# Designing a nanobody against a Bacteroidota Zn-ribbon-containing protein

Target sequence: MKKEHTARRADTYTLKEAISELLNAYKLRGKFNETYLVASWSRIMGTAIANRTGRIYISNRKLFVQITSAPLKNELAMSKSKIIEILNREAREDVLDDVIFI

Starting nanobody (VHH): EVQLQESGGGLVQAGGSLRLSCAASGRTSSINVTGWFRQAPGKEREFVAEINLSINFTYYADSVKGRFTISRDNAKNTVYLQMNSLKPEDTAVYYCAAQDRSTGRYDYWGQGTQVTVSS

Co-folded model of the target and the binder:
């Protein structure tokens, strides 16, 4: 790669790293993404699922979602990987490793 | 905007089957959930089924679970409701509706199609 391109890439990655480190140092990045995902759940999953959702929170890179219908809970568990993919895409980064229906 | 057009309604004997279609046109990329609702005379509109197009997930009202199947043909921007083992109490006007992914609300509605199940 050319010197100018390498310098531009280094500057871009350094700024991104600096912003990420600032957010991590103040514990803000995790809470921002968690709050956003919780607020977005109803919009992403639709009305029927949202109306049957109780407590929802993120812990240790896992989204915990209380589903008040046992049959719905079992069916959602079969769609975990797609739900994780969509939620991470909405957050525009890999926030979640798993979704746990409780 | 988004326009929804239902088809496939009609008269059928109890125990029979019908397939409803909901064709979407316009800004169809804004739709993430498509559902079916029904309203019988003198009753409030009730939820029947929905499909989340983003995660390919389906959900059904208890009264139709096991008898009705919602599905999608991606190539045709069309959602189907296959109704089997029909009962007289399934008689209603069936509405197709779609949620805009920016609002998460059923903002778009079809005109409805009549389904009549005779005993």

The target is annotated as a Zn-ribbon-containing, possibly RNA-binding protein, and this sequence may be just one domain. The site is mostly helical and draws on two stretches, R43 to R52 and P71 to E90. The nanobody's CDR2 reaches across both, while CDR1 and CDR3 approach target R43, G46 and T47.

Numbering is sequential along each chain, with no antibody scheme. Substitutions are always in the nanobody, and "the parent" is the best design so far. All structures and effects on binding come from modeling, and none has been tested experimentally.

## Trial 1

Together, S54->E, Q99->L, D100->L and S102->D are predicted to be tolerated, with no clear gain, so the parent stays. In CDR3, leucine 99 still meets target G46 but cannot make the glutamine's hydrogen bond to target T47. The other substituted positions have little or no target contact. Nanobody R101 picks up a salt bridge to target E90, so gains and losses may cancel.

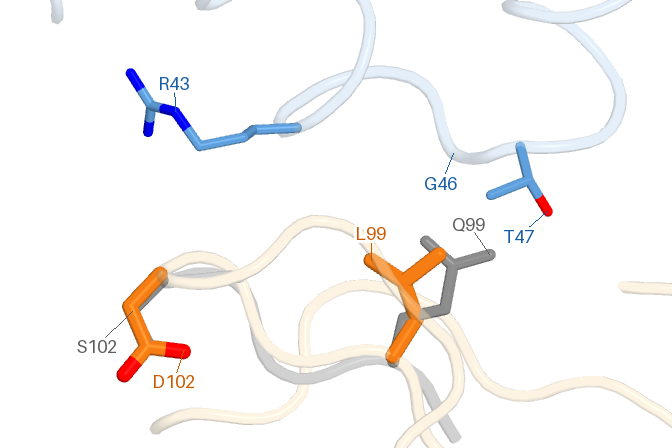
Q99->L and S102->D near target R43, G46 and T47, with old side chains gray, new ones orange and target residues blue. The close-ups each come from a single predicted structure, whose polar contacts are dashed; a bond that most other predictions lack is treated as absent in the text.

## Trial 2

F57->Y is computed to be unfavorable and is dropped. This CDR2 phenylalanine lies against target I49, L72, E75 and L76, a largely hydrophobic patch. Tyrosine loses L76, and nanobody I55 and Y59 slip off target I86 and L72, respectively. The added hydroxyl probably fits poorly here and disturbs the neighbors.

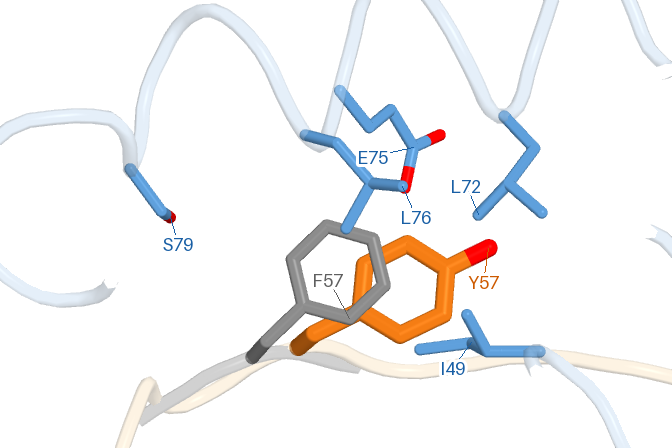
F57->Y with target I49, L72, E75, L76 and S79.

## Trial 3

The calculation favors V33->I, S54->E, Q99->E and R105->E as a set, and this becomes the parent. The larger isoleucine in CDR1 settles against target G46. Glutamate 99 keeps the hydrogen bond to target T47 and adds one to its backbone, while E54 and E105 only brush the target. Extra negative charge may suit a site rich in arginine and lysine, but no single substitution can be credited.

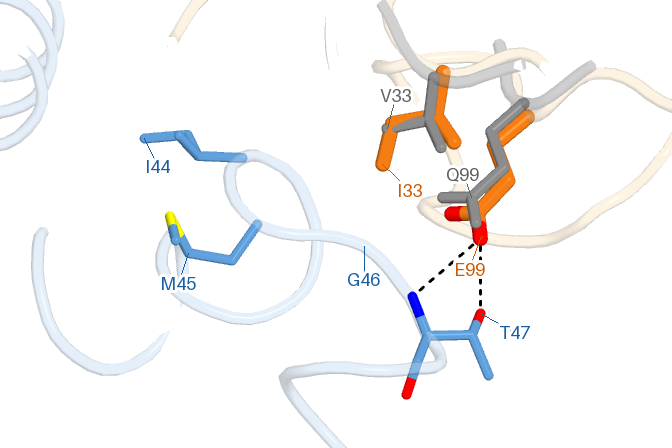
Q99->E and V33->I with target I44, M45, G46 and T47.

## Trial 4

S102->K is predicted to destabilize the complex and is not kept. Serine and lysine both just graze target R43, but nanobody N32 loses its hydrogen bond to the R43 backbone. A positive charge beside that arginine is a plausible cause.

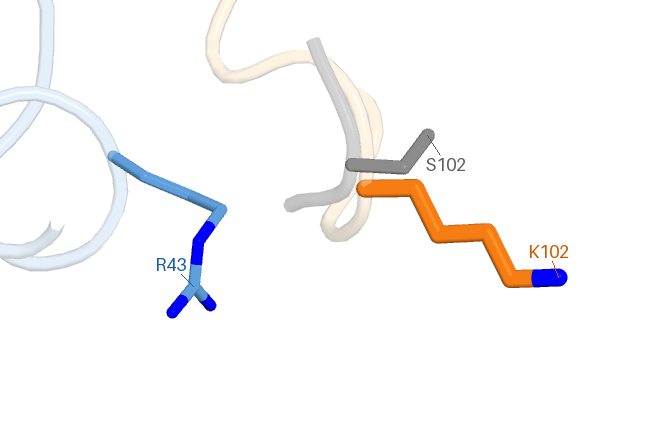
S102->K beside target R43.

## Trial 5

Combining F57->V with R101->L is computed to be strongly unfavorable, and the parent stands. Valine still reaches target E75 and L76 but falls short of I49 and L72. Leucine 101 hydrogen-bonds to target R43 through its own backbone, yet cannot replace the arginine's salt bridge to target E90. Nanobody K65 also loses its salt bridge to target E75. Either substitution could be responsible.

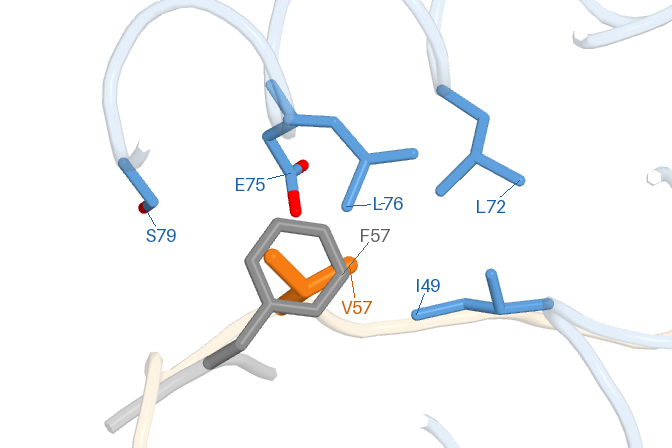
F57->V with target I49, L72, E75, L76 and S79.

## Trial 6

E50->N with N56->D is predicted to be advantageous, and both carry forward. Position 50 stays in light contact with target A48, now without a charge. Position 56, previously clear of the target, brings an aspartate near target K82, and nanobody I55 shifts its contact from target I83 to K82. Moving the negative charge toward a lysine may help, though these modest changes do not settle the reason.

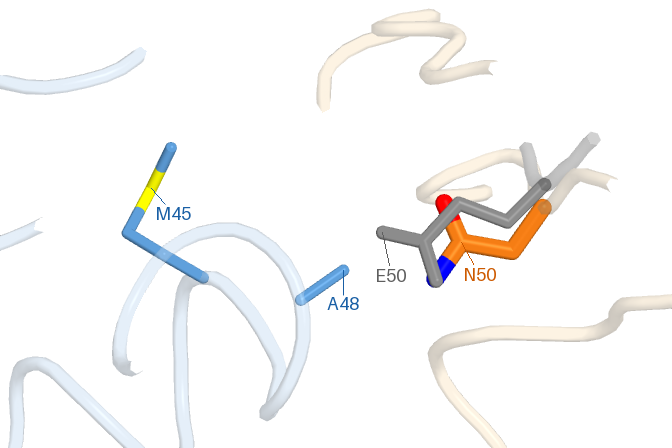
E50->N beside target M45 and A48.

## Trial 7

F57->Y, E99->R, R101->V and Y106->S together are predicted to be severely damaging and are discarded. The variant cannot be placed reliably on the target, so its contacts are unknown. It repeats the tyrosine of trial 2 and reverses the charge that faces target T47 in the parent, but the blame cannot be divided.

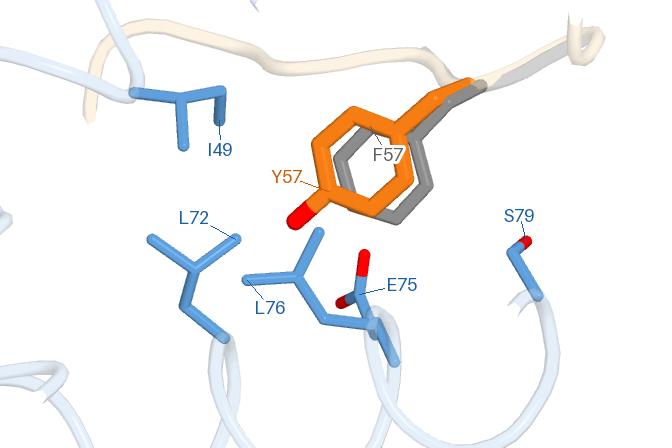
F57->Y overlaid on the parent's pose, with target I49, L72, E75, L76 and S79.

## Trial 8

I33->P is heavily disfavored by the calculation, so isoleucine stays. Proline itself sits against target G46, but neighboring N32 loses its hydrogen bond to the target R43 backbone. Nanobody E54 and I55 also lose contact with target I86 and K82, respectively. Proline's constrained backbone probably distorts CDR1, with effects that spread to CDR2.

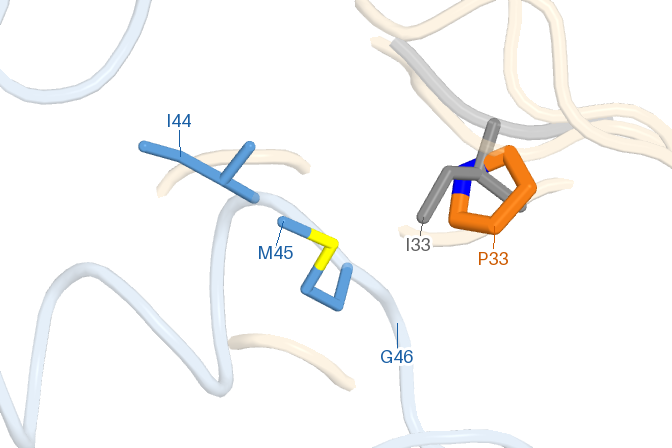
I33->P with target I44, M45 and G46.

## Trial 9

The pair I55->L and Y59->Q is predicted to destabilize the complex greatly and is rejected. Leucine keeps isoleucine's contacts with target M45, K82 and I86. Glutamine 59 retains target A48 and I49 but gives up L72 and R52, including the hydrogen bond to R52. That points toward the missing tyrosine, although leucine's different shape could also matter.

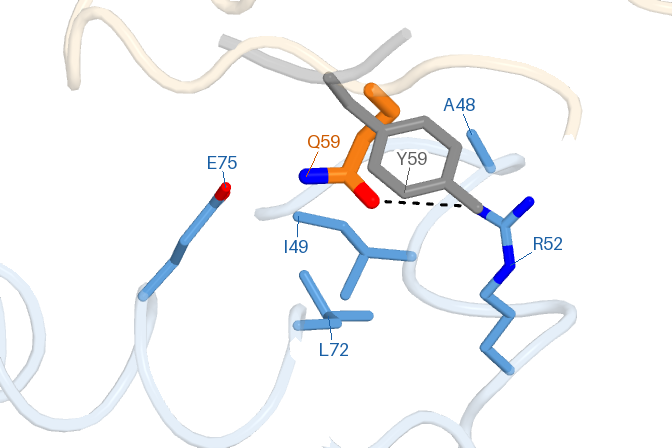
Y59->Q with target A48, I49, R52, L72 and E75.

## Trial 10

I55->V plus S102->G is computed to be highly unfavorable, leaving the parent unchanged. Isoleucine nestles against target M45, K82 and I86, whereas valine, a carbon shorter, only skims them. Nanobody E54 comes off target I86 too. Position 102 remains marginal to target R43, so an underfilled hydrophobic patch is a likely explanation, though glycine may also loosen CDR3.

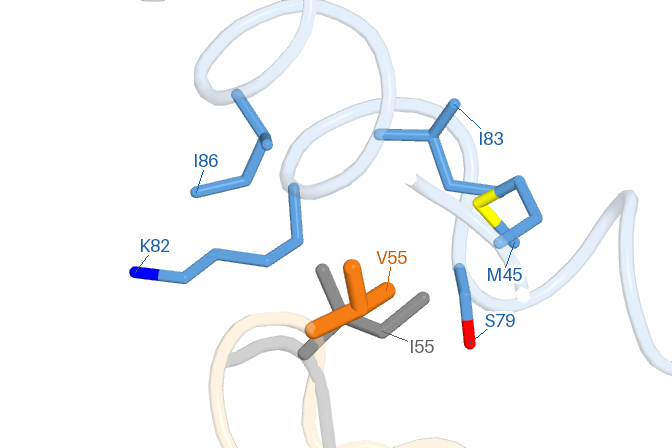
I55->V with target M45, S79, K82, I83 and I86.

## Trial 11

On its own, R101->N is predicted to be very damaging and is not adopted. The hydrogen bond from this residue's backbone to target R43 disappears, suggesting that the loop has shifted. Asparagine is also short and uncharged, so it cannot form the salt bridge to target E90 that arginine makes in some models.

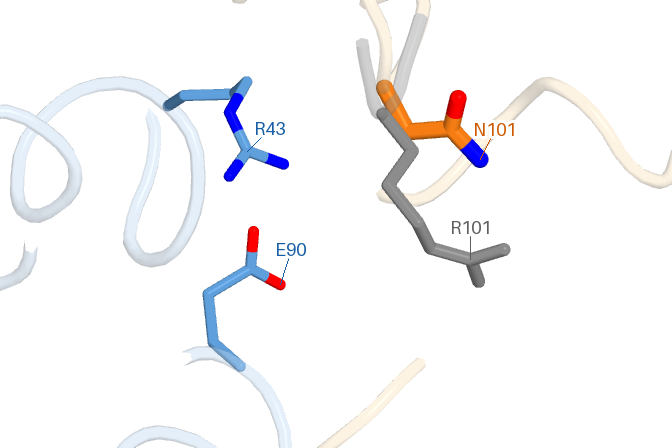
R101->N with target R43 and E90.

## Trial 12

The calculation strongly disfavors N32->A, I33->V, T58->G and Y59->D together, and none is kept. No dependable binding arrangement emerges. In the parent, N32 hydrogen-bonds to the target R43 backbone and Y59 covers target A48, I49, R52 and L72. Removing both the amide and the ring may weaken separate anchors at once.

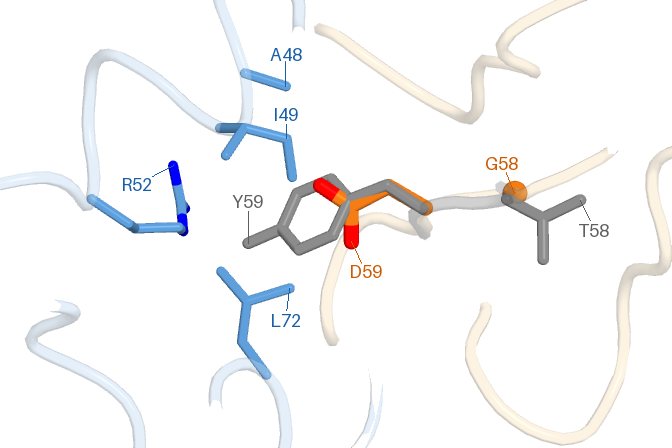
Y59->D and T58->G overlaid on the parent's pose, with target A48, I49, R52 and L72.

## Trial 13

F57->I with S102->M is predicted to destabilize the complex substantially, so the parent remains. Isoleucine keeps target L76 but trades L72 and E75 for S79 and I83. Methionine, like serine, hardly engages target R43. Alongside the valine and tyrosine variants, this suggests that position 57 needs a flat, nonpolar ring, although methionine's share is unknown.

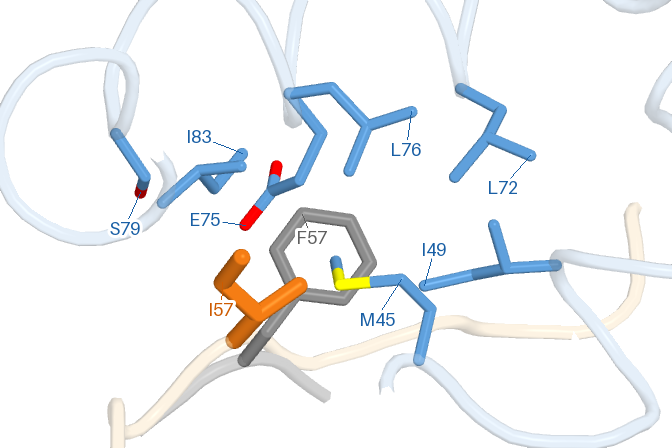
F57->I with target M45, I49, L72, E75, L76, S79 and I83.

## Trial 14

Taken together, I33->L, I55->N, F57->Y and Y59->V are computed to be very unfavorable and are set aside. The modeled placement is too uncertain to read contacts from. In the parent, I55, F57 and Y59 cover the hydrophobic surface from target M45 to L76 and I86, and making them more polar or smaller plausibly undoes that fit.

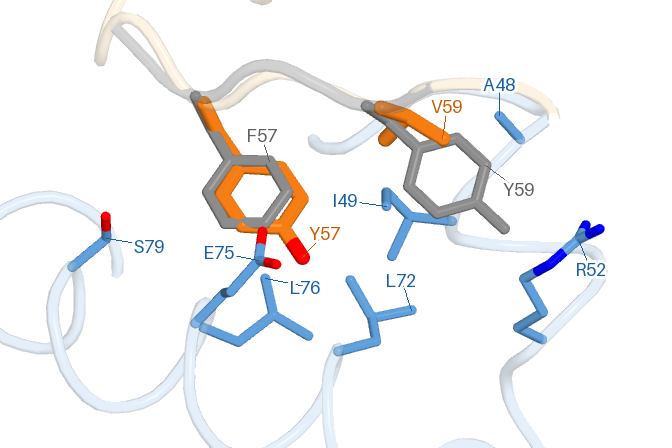
F57->Y and Y59->V overlaid on the parent's pose, with target A48, I49, R52, L72, E75, L76 and S79.

## Trial 15

T34->D, L53->W, D56->N and S102->T are predicted to be highly damaging as a group and go no further. Positions 34 and 53 make no consistent target contact before or after, and position 102 stays peripheral. Position 56 loses its charge and drifts from target K82 toward S79. Elsewhere, nanobody E99 loses a hydrogen bond to target T47, and N32 switches from the target R43 backbone to that of I44. Direct contacts explain little here, and the loops' own shape may be affected.

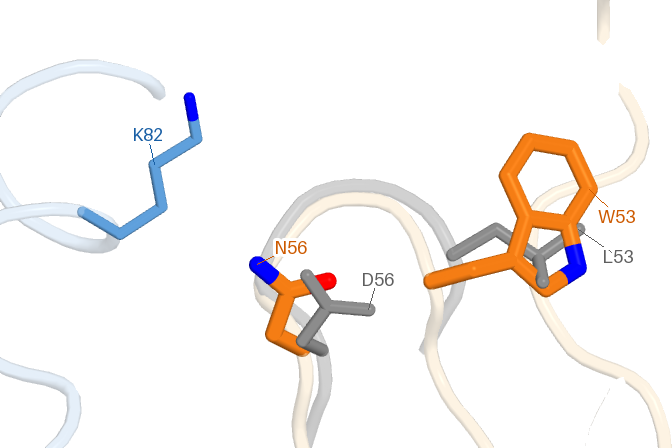
D56->N and L53->W with target K82.

## Trial 16

N52->W, I55->W, R101->W and G104->Q are jointly disfavored by a wide margin in the calculation, and the parent is retained. The model finds no trustworthy fit. In the parent, nanobody N52 hydrogen-bonds to the target I44 backbone, and I55 sits against target M45. Tryptophans may be too bulky for such close approaches.

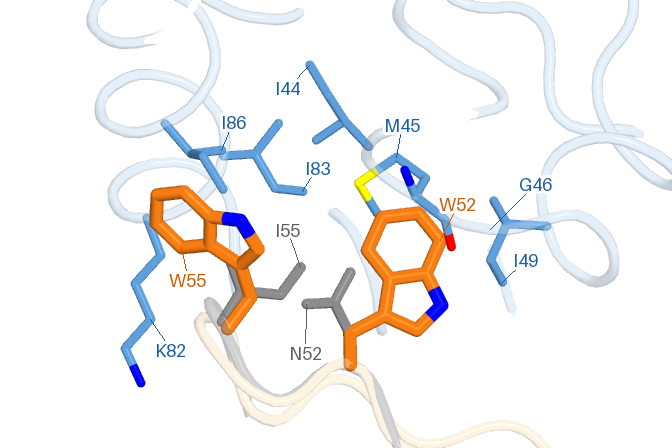
I55->W and N52->W overlaid on the parent's pose, with target I44, M45, G46, I49, K82, I83 and I86.

## Trial 17

The set Y59->F, R101->Q, S102->G and T103->K is computed to be strongly unfavorable and is dropped. Phenylalanine preserves the ring's contacts but lacks the hydroxyl to hydrogen-bond with target R52. Glutamine 101 loses the backbone hydrogen bond to target R43, as asparagine did, and K103 makes no lasting contact. Since replacing R101 alone was already costly, the hydroxyl's value remains uncertain.

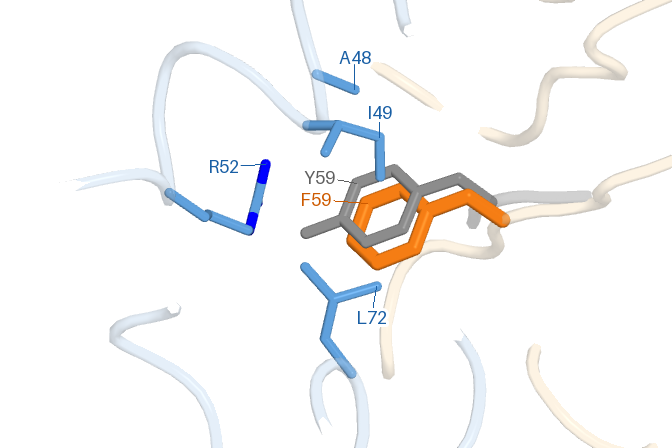
Y59->F with target A48, I49, R52 and L72.

## Trial 18

Y106->I is predicted to stabilize the complex and gives the new parent. Both side chains only lightly touch target T47 from CDR3. The gains appear in CDR2, where the I55 backbone hydrogen-bonds to target K82 and F57 adds contact with target S79. The smaller residue may let the nanobody seat better, but local contacts do not show how.

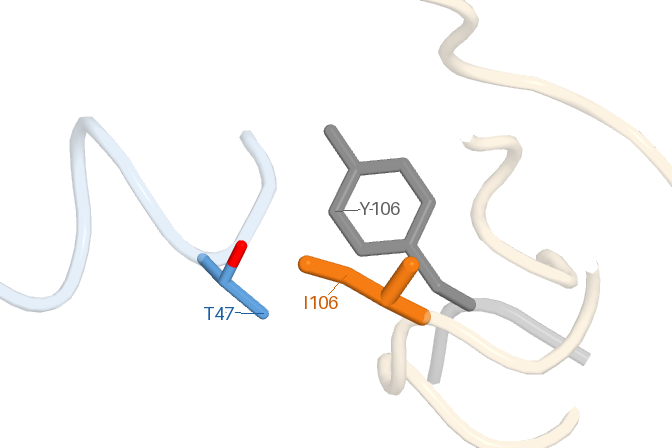
Y106->I beside target T47.

## Trial 19

N32->D, I55->F, Y59->E and G104->N in combination are predicted to be severely damaging and are not kept. The complex cannot be modeled with confidence. The parent's hydrogen bond from N32 to the target R43 backbone, its I55 fit against target M45 and I86, and its Y59 ring against target R52 are all at risk, so no single cause stands out.

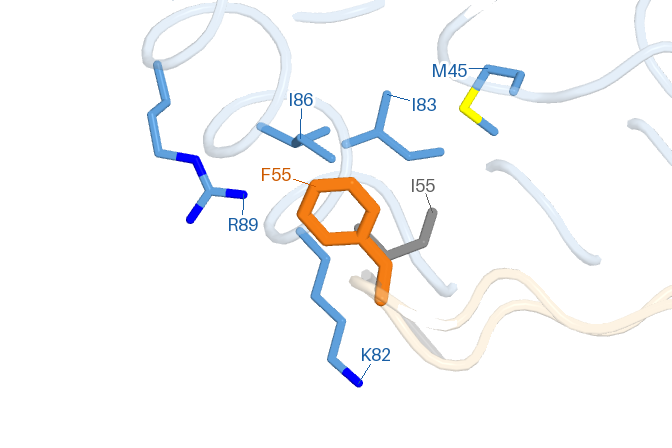
I55->F overlaid on the parent's pose, with target M45, K82, I83, I86 and R89.

## The resulting design

The best design comes from trial 18 and carries V33->I, E50->N, S54->E, N56->D, Q99->E, R105->E and Y106->I. It is computed to be far more favorable than the start, with a confidently modeled interface.

Final sequence: EVQLQESGGGLVQAGGSLRLSCAASGRTSSINITGWFRQAPGKEREFVANINLEIDFTYYADSVKGRFTISRDNAKNTVYLQMNSLKPEDTAVYYCAAEDRSTGEIDYWGQGTQVTVSS

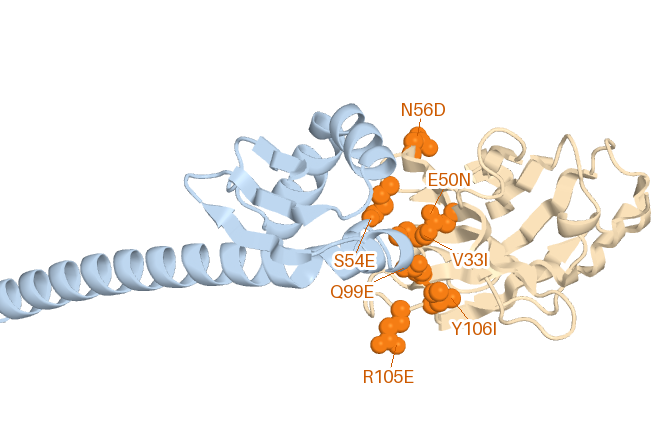
The final complex, with the target pale blue, the nanobody pale orange and side chains that differ from the start as orange spheres.

## What this target wants from a binder

The predictions favor keeping the CDR2 core: isoleucine 55 against target M45, K82 and I86, phenylalanine 57 against target I49, L72 and L76, and tyrosine 59 over target A48 and R52. Every variant altering these residues fares worse, though only F57->Y was tried alone.

Around that core, the favored models use nanobody N32 and N52 to hydrogen-bond to the target backbone at R43 and I44, and E99 to hold target T47. Nanobody R101 pairs with target E90, and framework K65 with target E75. The predicted gains come from the edges, through combinations that include acidic residues at 54, 56, 99 and 105, and through isoleucine replacing tyrosine 106.

The calculations argue against proline at 33, lysine at 102 beside target R43, replacing R101, and changing the size or polarity of the core side chains.